Q: The target is the DUF4258 domain-containing protein from Neisseria polysaccharea.

Target sequence: MYHNDTLQGGEMTKQEIIRQIRQAAASGKILYTQHAIERMQQREISRLMVVQCLLAGTSTRPAFHNTAHQTYECRISHYAAGTNYDVVAAISPQRPDAIIVTVINTDDRD

Starting minibinder: PPNHQLSWADAEDLFDAVAREEGLDIEFSQPSDEEEDAFMEANNRVPPGETYRENFERNARAWLARYRAAQ

Modelled complex:
Amino acid sequence: MYHNDTLQGGEMTKQEIIRQIRQAAASGKILYTQHAIERMQQREISRLMVVQCLLAGTSTRPAFHNTAHQTYECRISHYAAGTNYDVVAAISPQRPDAIIVTVINTDDRD
Amino acid sequence: PPNHQLSWADAEDLFDAVAREEGLDIEFSQPSDEEEDAFMEANNRVPPGETYRENFERNARAWLARYRAAQ
Repeated sequence: MYHNDTLQGGEMTKQEIIRQIRQAAASGKILYTQHAIERMQQREISRLMVVQCLLAGTSTRPAFHNTAHQTYECRISHYAAGTNYDVVAAISPQRPDAIIVTVINTDDRD
Repeated sequence: PPNHQLSWADAEDLFDAVAREEGLDIEFSQPSDEEEDAFMEANNRVPPGETYRENFERNARAWLARYRAAQ
């Protein structure tokens, strides 16, 4: 199996990044940093809300490619449980899991 | 010293630290989406001779000064 051609000398597209994030969420392969857990608690965003956002949320911002760690961070927006919120998730093409980096409550944005 | 691009978590932690040094209780996520995006984009353009962390701190202090002046 020769899958290196799609990743070898190029960056992942945003569509590919979102697809991988959704696949990780659908497979239950979500990891939480200590930072993300603290922000989720402070901002009252549950793990269920995170999963729903990764599965069904929308992303309008460019993905951030962290070349030092060969990861991509994507900010995804969703509405659930009466709350507008964003989830920032990181993936690597080499791993199946998505890592939750932070969450943001966006209800009070002007 | 290790010079790494800042993740969102790094950015939030560093902004909180700078705000605390300035005596302000402001969360990183309070600006409008446009201001937040512009701030992060400026932080991705690191001047020669600065680290990502140094550049972020300078931009954060400038932002906090404008915020303080507008209150």

A: All structures here are models, and the effects on binding are estimates that no experiment has tested.

Q: The template, meaning the best binder so far, is the starting design. Its loop residue Ser7 grazes the target's Glu73 and Val101. Does alanine in place of Ser7 leave binding intact?

A: No, it is predicted to impair binding. The mutant has no reliable docked position. Ser7 sits just before the first helix, so its hydroxyl may cap that helix, which alanine cannot do.

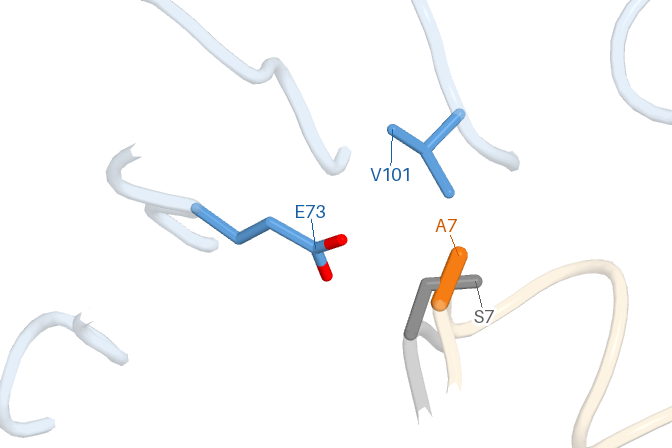
Alanine in place of Ser7 near the target's Glu73 and Val101, with the old side chain gray, the new one orange and target residues blue. Each close-up shows one of several predicted models, with close polar atoms joined by dashes; some don't hold up in repeat predictions, and the text doesn't count them.

Q: Is the binder improved by arginine in place of Gln5, aspartate in place of Trp8 and arginine in place of Ala9? Gln5 lies against the target's Phe64 and Asn66 and hydrogen-bonds to its Thr67 backbone. Trp8 rests on the target's Arg75 and Val88, with a backbone hydrogen bond to Glu73. Ala9 meets the target's His35.

A: It appears not; predicted binding worsens. No clear pose emerges. Losing the large ring is a plausible cause, but the edits come together.

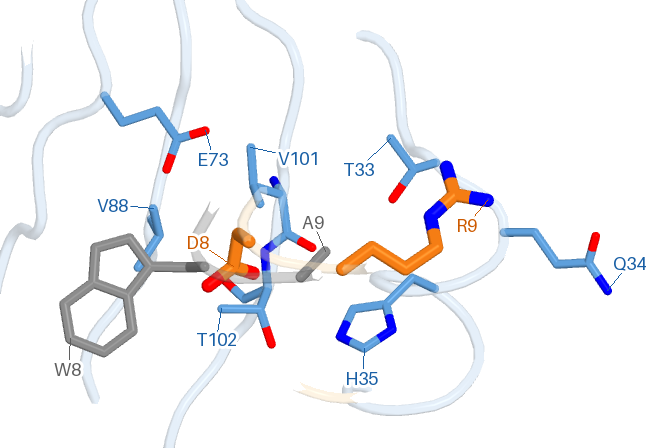
Aspartate in place of Trp8 and arginine in place of Ala9, with the target's His35, Glu73 and Val88.

Q: Take serine in place of Ala9, aspartate in place of Glu12 and phenylalanine in place of Asp37. Besides Ala9's contact with the target's His35, Glu12 hydrogen-bonds to the target's His35 and Thr102 and forms salt bridges with its Arg39 and Arg43. Asp37 pairs with the target's Arg61. True or false: binding changes very little.

A: False; modelled binding deteriorates, and the placement is uncertain. Shortening one acid and removing another could both weaken pairing with the target's arginines.

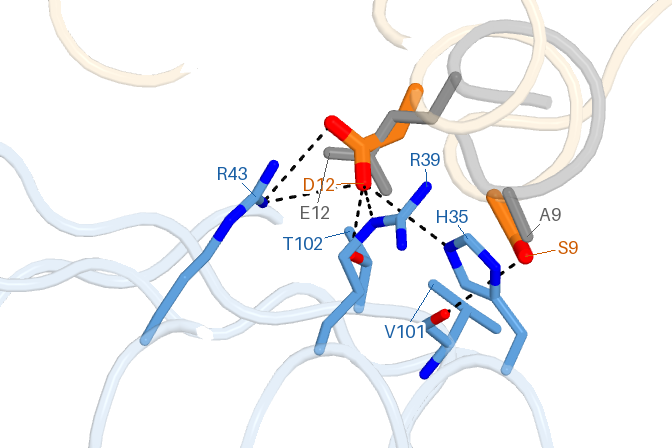
Aspartate in place of Glu12 and serine in place of Ala9, with the target's His35, Arg39, Arg43 and Thr102.

Q: Leu6 brushes the target's Phe64, Asp16 brushes its Arg39, and Glu36 forms salt bridges with its Arg75 and Arg109. Does binding survive glutamine in place of Leu6, leucine in place of Asp16 and aspartate in place of Glu36?

A: Not intact; the prediction is worse. Without a trustworthy pose, the contacts cannot say which edit matters.

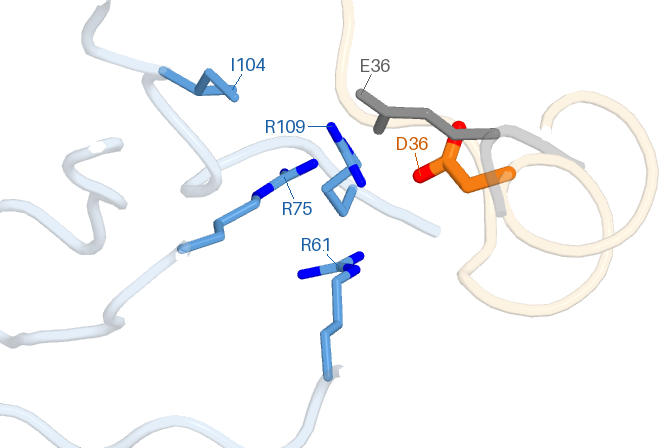
Aspartate in place of Glu36, with the target's Arg61, Arg75 and Arg109.

Q: Is the binder improved by glutamate in place of Gln5, the loop residue against the target's Phe64, Asn66 and Thr67?

A: It appears not; the prediction hardly changes. Glutamate loses the target's Phe64 but keeps Asn66 and the Thr67 backbone bond, and adds a hydrogen bond to Thr67 itself. Its similar length and polarity probably let it do much the same job. The template keeps glutamine.

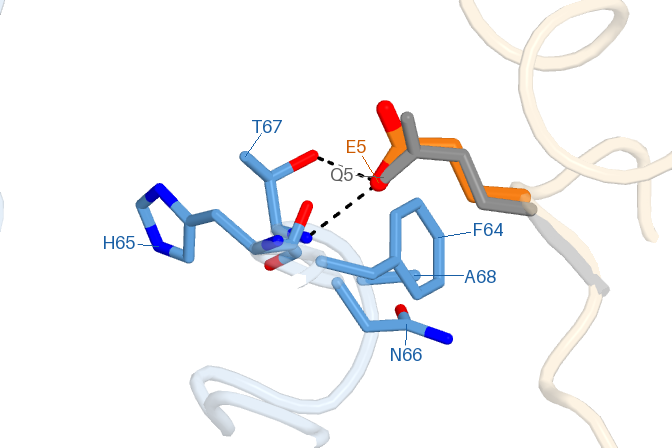
Glutamate in place of Gln5, with the target's Phe64, Asn66 and Thr67.

Q: True or false: aspartate in place of Glu12, on its own, changes binding very little. Glu12 links the target's His35, Thr102, Arg39 and Arg43.

A: False; predicted binding deteriorates. No dependable pose remains. The charge is unchanged, so reach probably matters: aspartate is one carbon shorter and may be unable to span those partners.

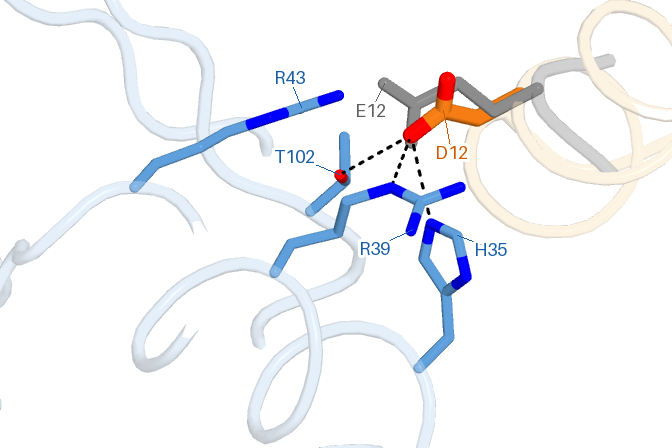
Aspartate in place of Glu12, with the target's His35, Arg39, Arg43 and Thr102.

Q: Does arginine in place of Ser7, which lightly touches the target's Glu73 and Val101, leave binding intact?

A: No, binding is expected to suffer. The docking is unresolved, despite a nearby acid for arginine to pair with. Since small and large replacements both do worse, serine's possible helix cap may matter more than size.

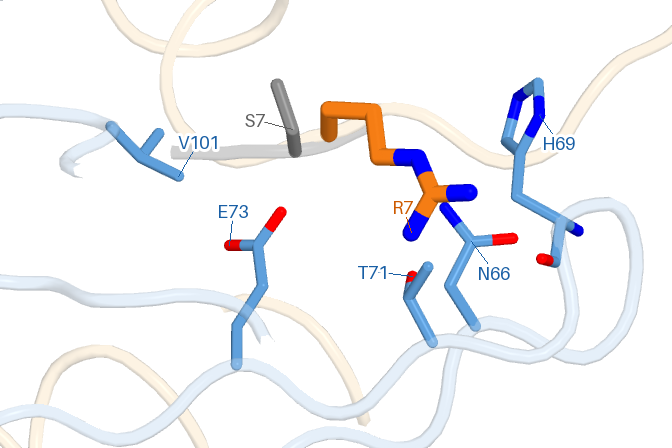
Arginine in place of Ser7, with the target's Asn66, Glu73 and Val101.

Q: His4, in the opening loop, skims the target's Ala68 and His69. Is the binder improved by glutamate in place of His4?

A: It appears not; modelled binding stays about level. Glutamate settles against the target's Ala68, but this peripheral contact seems to add little. His4 stays.

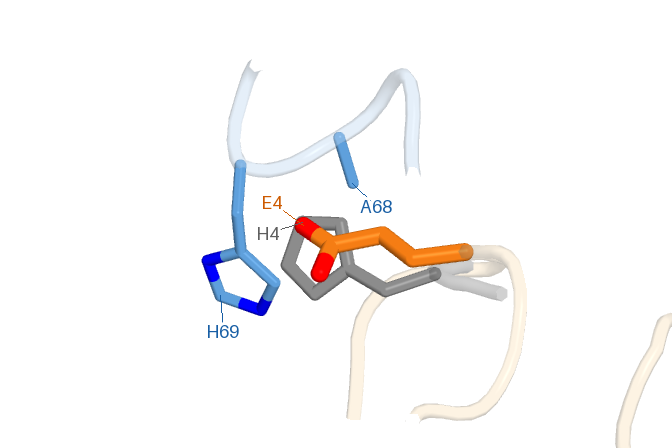
Glutamate in place of His4, with the target's Ala68 and His69.

Q: Trp8, in the first helix, lies on the target's Arg75 and Val88 and bonds to Glu73 through its backbone. True or false: aspartate in place of Trp8, alone, changes binding very little.

A: False; computed binding deteriorates. The mutant finds no convincing position. Aspartate probably cannot replace the ring's broad packing surface, and it would bring negative charge near the target's Glu73.

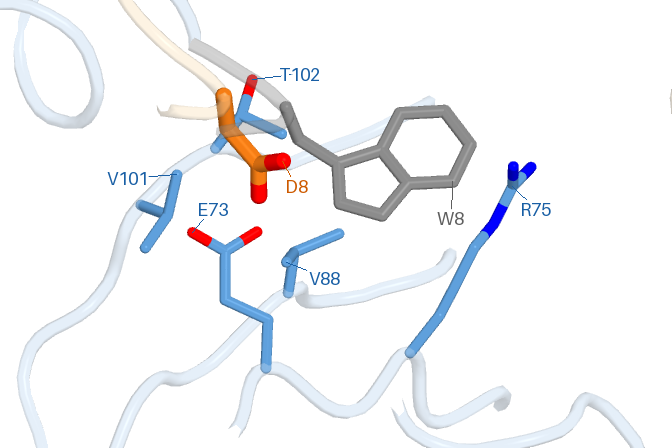
Aspartate in place of Trp8, with the target's Glu73, Arg75 and Val88.

Q: Do serine in place of Ala9, glutamine in place of Glu12 and tryptophan in place of Asp16 leave binding intact? Ala9 touches the target's His35, Glu12 pairs with its Arg39 and Arg43, and Asp16 grazes its Arg39.

A: No, they impair predicted binding, leaving the pose in doubt. Glutamine keeps glutamate's length but cannot form salt bridges, a possible cause that is not separated from the other edits.

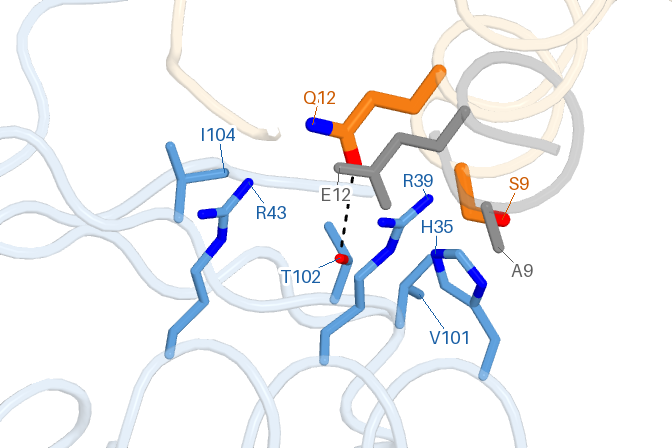
Glutamine in place of Glu12 and serine in place of Ala9, with the target's His35, Arg39 and Arg43.

Q: Glu41, in the second helix, has no lasting contact with the target. Is the binder improved by glutamine in place of Glu41?

A: It appears so; predicted binding improves, and this mutant becomes the template. Glutamine only brushes the target's Ala63 and Phe64, too little to explain the gain. A neutral side chain may be easier to accommodate beside those nonpolar residues.

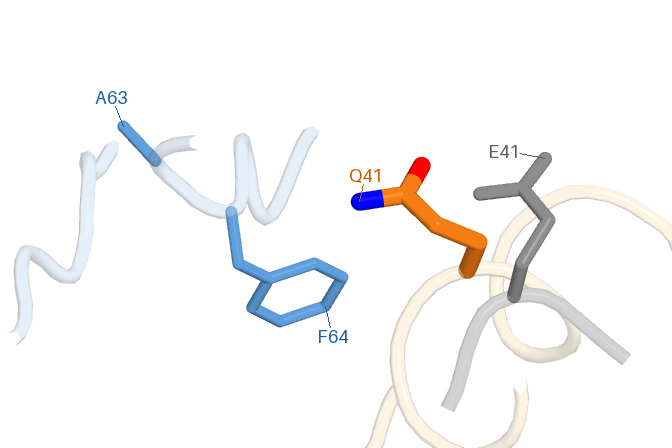
Glutamine in place of Glu41, with the target's Ala63 and Phe64.

Q: Asn3, Asp10 and Pro31 make no consistent contact with the target. True or false: aspartate in place of Asn3, glutamate in place of Asp10 and leucine in place of Pro31 change binding very little.

A: False; modelled binding deteriorates, with no reliable pose. The contacts offer no explanation, though the edits might disturb the binder's own shape.

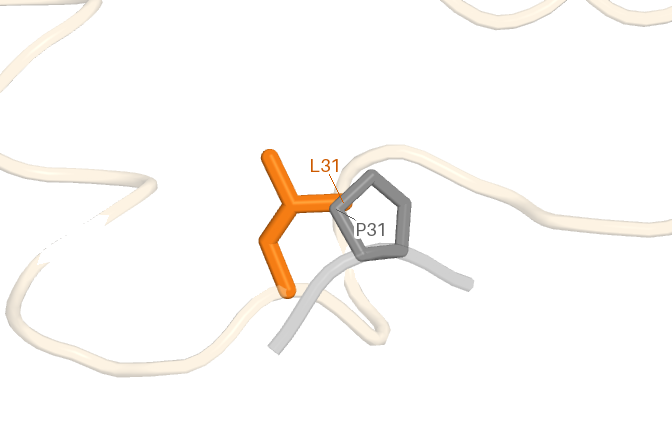
Leucine in place of Pro31, with no target residue near enough to draw.

Q: In this template, His4 rests on the target's His69, and Gln5 lies along its Asn66 and Ala68, hydrogen-bonding to Thr67 and Ala68. Asp33 forms salt bridges with the target's Arg61 and Arg109. Do asparagine in place of His4, serine in place of Gln5 and glutamine in place of Asp33 leave binding intact?

A: No, predicted binding falls sharply. The mutant cannot be placed with confidence. Serine may be too short for Gln5's bonds, and glutamine lacks Asp33's charge, but neither edit is isolated.

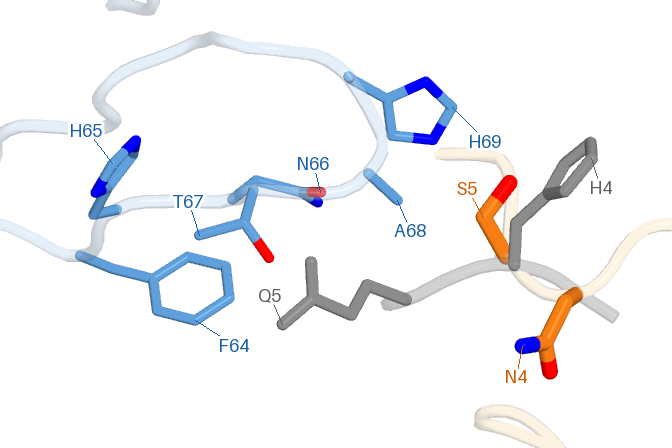
Serine in place of Gln5 and asparagine in place of His4, with the target's Asn66, Thr67, Ala68 and His69.

Q: Is the binder improved by tyrosine in place of Leu6, a loop residue that just reaches the target's Phe64 and Asn66?

A: It appears not; computed binding worsens greatly. No clear pose survives. Such slight contacts do not account for this, so leucine may instead support the binder's own loop.

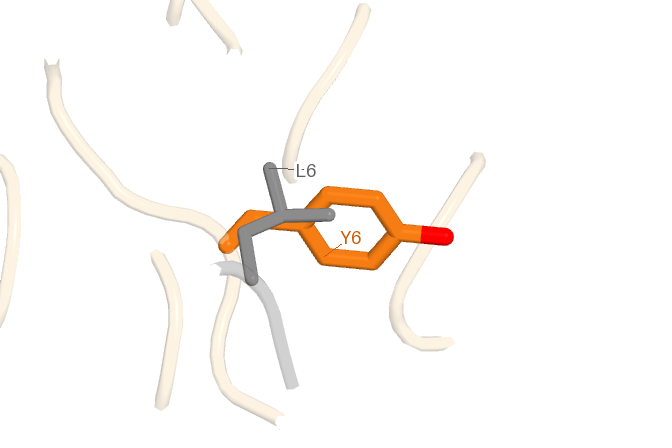
Tyrosine in place of Leu6, with no target residue near enough to draw.

Q: Asn43, in the second helix, sits against the target's Phe64. True or false: leucine in place of Asn43 changes binding very little.

A: False; predicted binding deteriorates, and the docking is uncertain. Leucine might seem a natural partner for an aromatic ring, but this position may need a polar amide or a different shape.

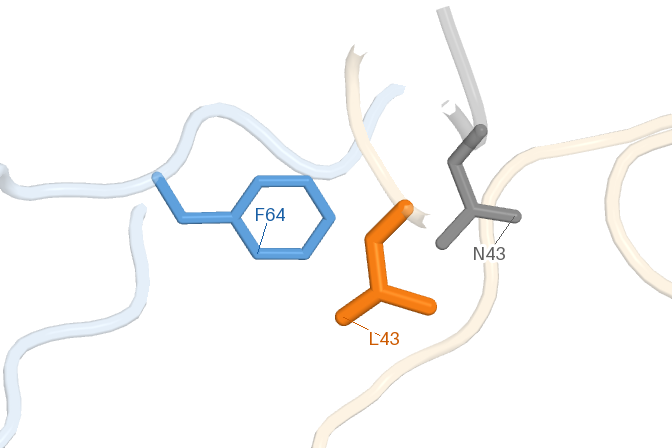
Leucine in place of Asn43, with the target's Phe64.

Q: Do leucine in place of Pro31, glutamine in place of Asn43 and tyrosine in place of Asn44 leave binding intact? Pro31 has no regular target contact, Asn43 meets the target's Phe64, and Asn44 grazes its Phe64 and His65.

A: Yes, and they improve predicted binding, so all three enter the template. Leu31 makes a backbone hydrogen bond to the target's Arg109, plausibly because it has the backbone NH that proline lacks. Gln43 keeps an amide against the target's Phe64, while Tyr44 lies on that ring and hydrogen-bonds to the His65 backbone.

Elsewhere, the binder's His4, Gln5 and Ser29 gain packing on the target's Ala68, Phe64 and Ile104, respectively. Gln5 loses its bond to the target's Ala68, and Glu12 loses its His35 bond and Thr102 packing. No single edit can take the credit, and Leu31 also appears in an earlier, poorer mutant.

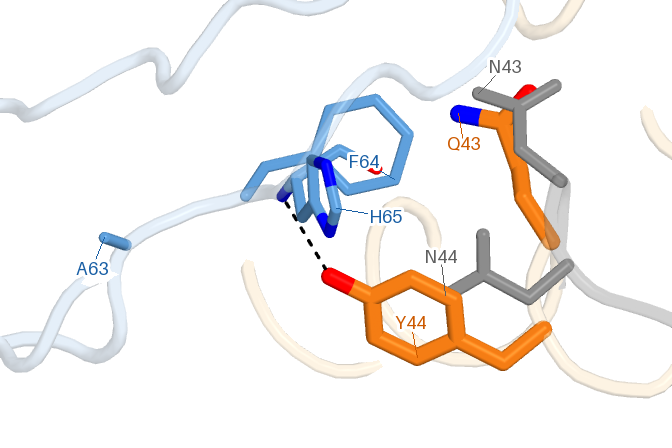
Tyrosine in place of Asn44 and glutamine in place of Asn43, with the target's Ala63, Phe64 and His65.

Q: Is the binder improved by leucine in place of Gln5, serine in place of Ala9 and valine in place of Gln41? Gln5 now touches the target's Phe64 and hydrogen-bonds to its Asn66 and Thr67. Ala9 meets the target's His35, and Gln41 skims its Pro62 and Ala63.

A: It appears not; modelled binding is far worse, without a credible pose. Leucine cannot make side-chain hydrogen bonds and valine is a poor helix former, so several causes are possible.

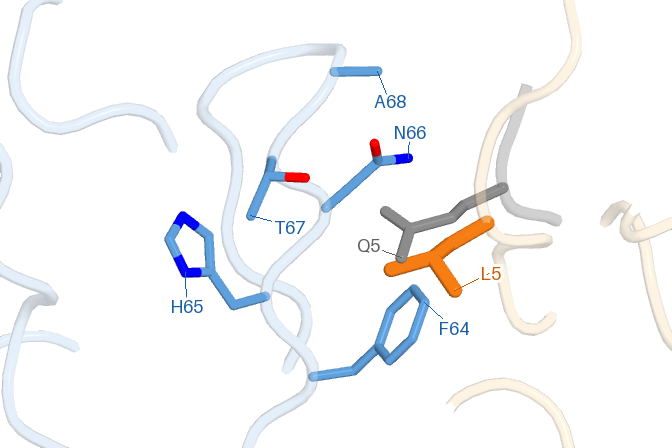
Leucine in place of Gln5, with the target's Phe64, Asn66 and Thr67.

Q: True or false: arginine in place of Leu6, still only brushing the target's Phe64 and Asn66, changes binding very little.

A: False; predicted binding deteriorates badly. The placement is again unreliable. Together with the tyrosine result, this suggests a structural need for leucine's compact, nonpolar side chain.

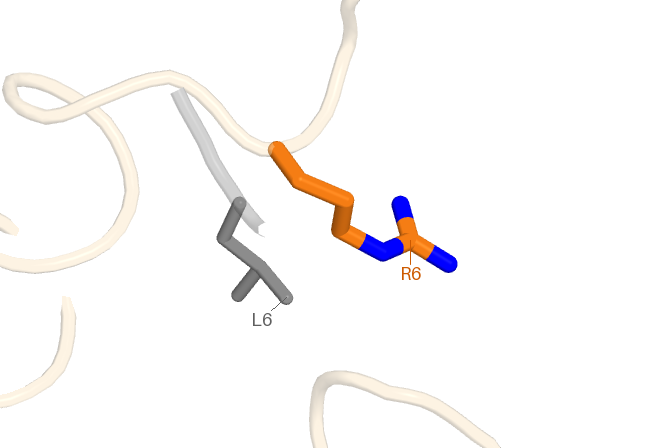
Arginine in place of Leu6, with no target residue near enough to draw.

Q: Glu36, in the second helix, now forms salt bridges with the target's Arg61, Arg75 and Arg109. Does serine in place of Glu36 leave binding intact?

A: Yes, and it greatly improves predicted binding, making this mutant the template. Serine gives up those salt bridges and hydrogen-bonds to the target's Arg75. Meanwhile Glu12 regains its bond to the target's His35 and its packing on Thr102, and Glu27 pairs with the target's Arg43. A small, neutral residue may relieve crowding among the binder's acids and let it seat better. The earlier mutant with aspartate here keeps the charge and does worse, though it carries other edits.

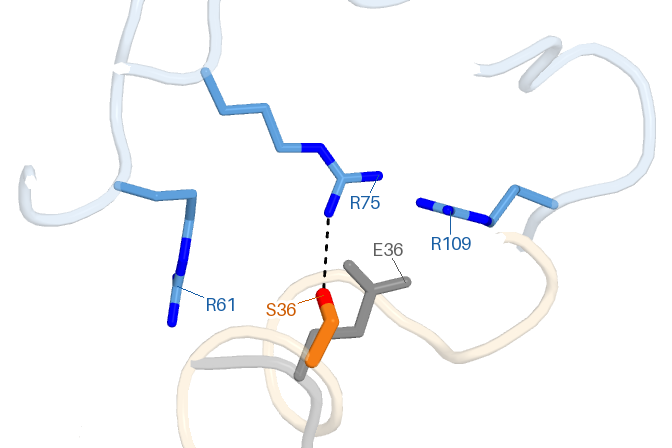
Serine in place of Glu36, with the target's Arg61, Arg75 and Arg109.

Q: Which design is best overall?

A: This last mutant, carrying Leu31, Ser36, Gln41, Gln43 and Tyr44. Its interface is modelled with confidence, and it is predicted to bind far better than the starting design.

Final sequence: PPNHQLSWADAEDLFDAVAREEGLDIEFSQLSDEESDAFMQAQYRVPPGETYRENFERNARAWLARYRAAQ

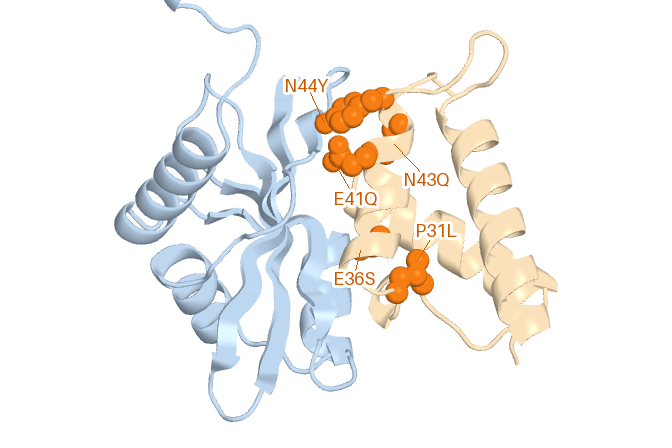
The final complex, with the target pale blue, the binder pale orange and side chains that differ from the start as orange spheres.

Q: What does this target want from a binder?

A: The predictions favor a large ring, Trp8, over the target's Arg75 and Val88, and a full-length acid, Glu12, reaching its His35, Arg39, Arg43 and Thr102. The binder's Asp13, Glu27, Asp33 and Asp37 also pair with target arginines, although none is tested alone. At binder position 36, small, neutral serine is favored even over a glutamate that makes salt bridges.

Around the target's Phe64, the models favor packing by the binder's Met40, Gln43 and Tyr44, with neutral Gln41 nearby. Binder position 5 suits glutamine or glutamate, long polar side chains that bond to the target's Thr67.

The predictions argue against aspartate at binder positions 8 and 12, leucine at 43, and replacing Leu6 or Ser7, which seem to matter despite hardly touching the target.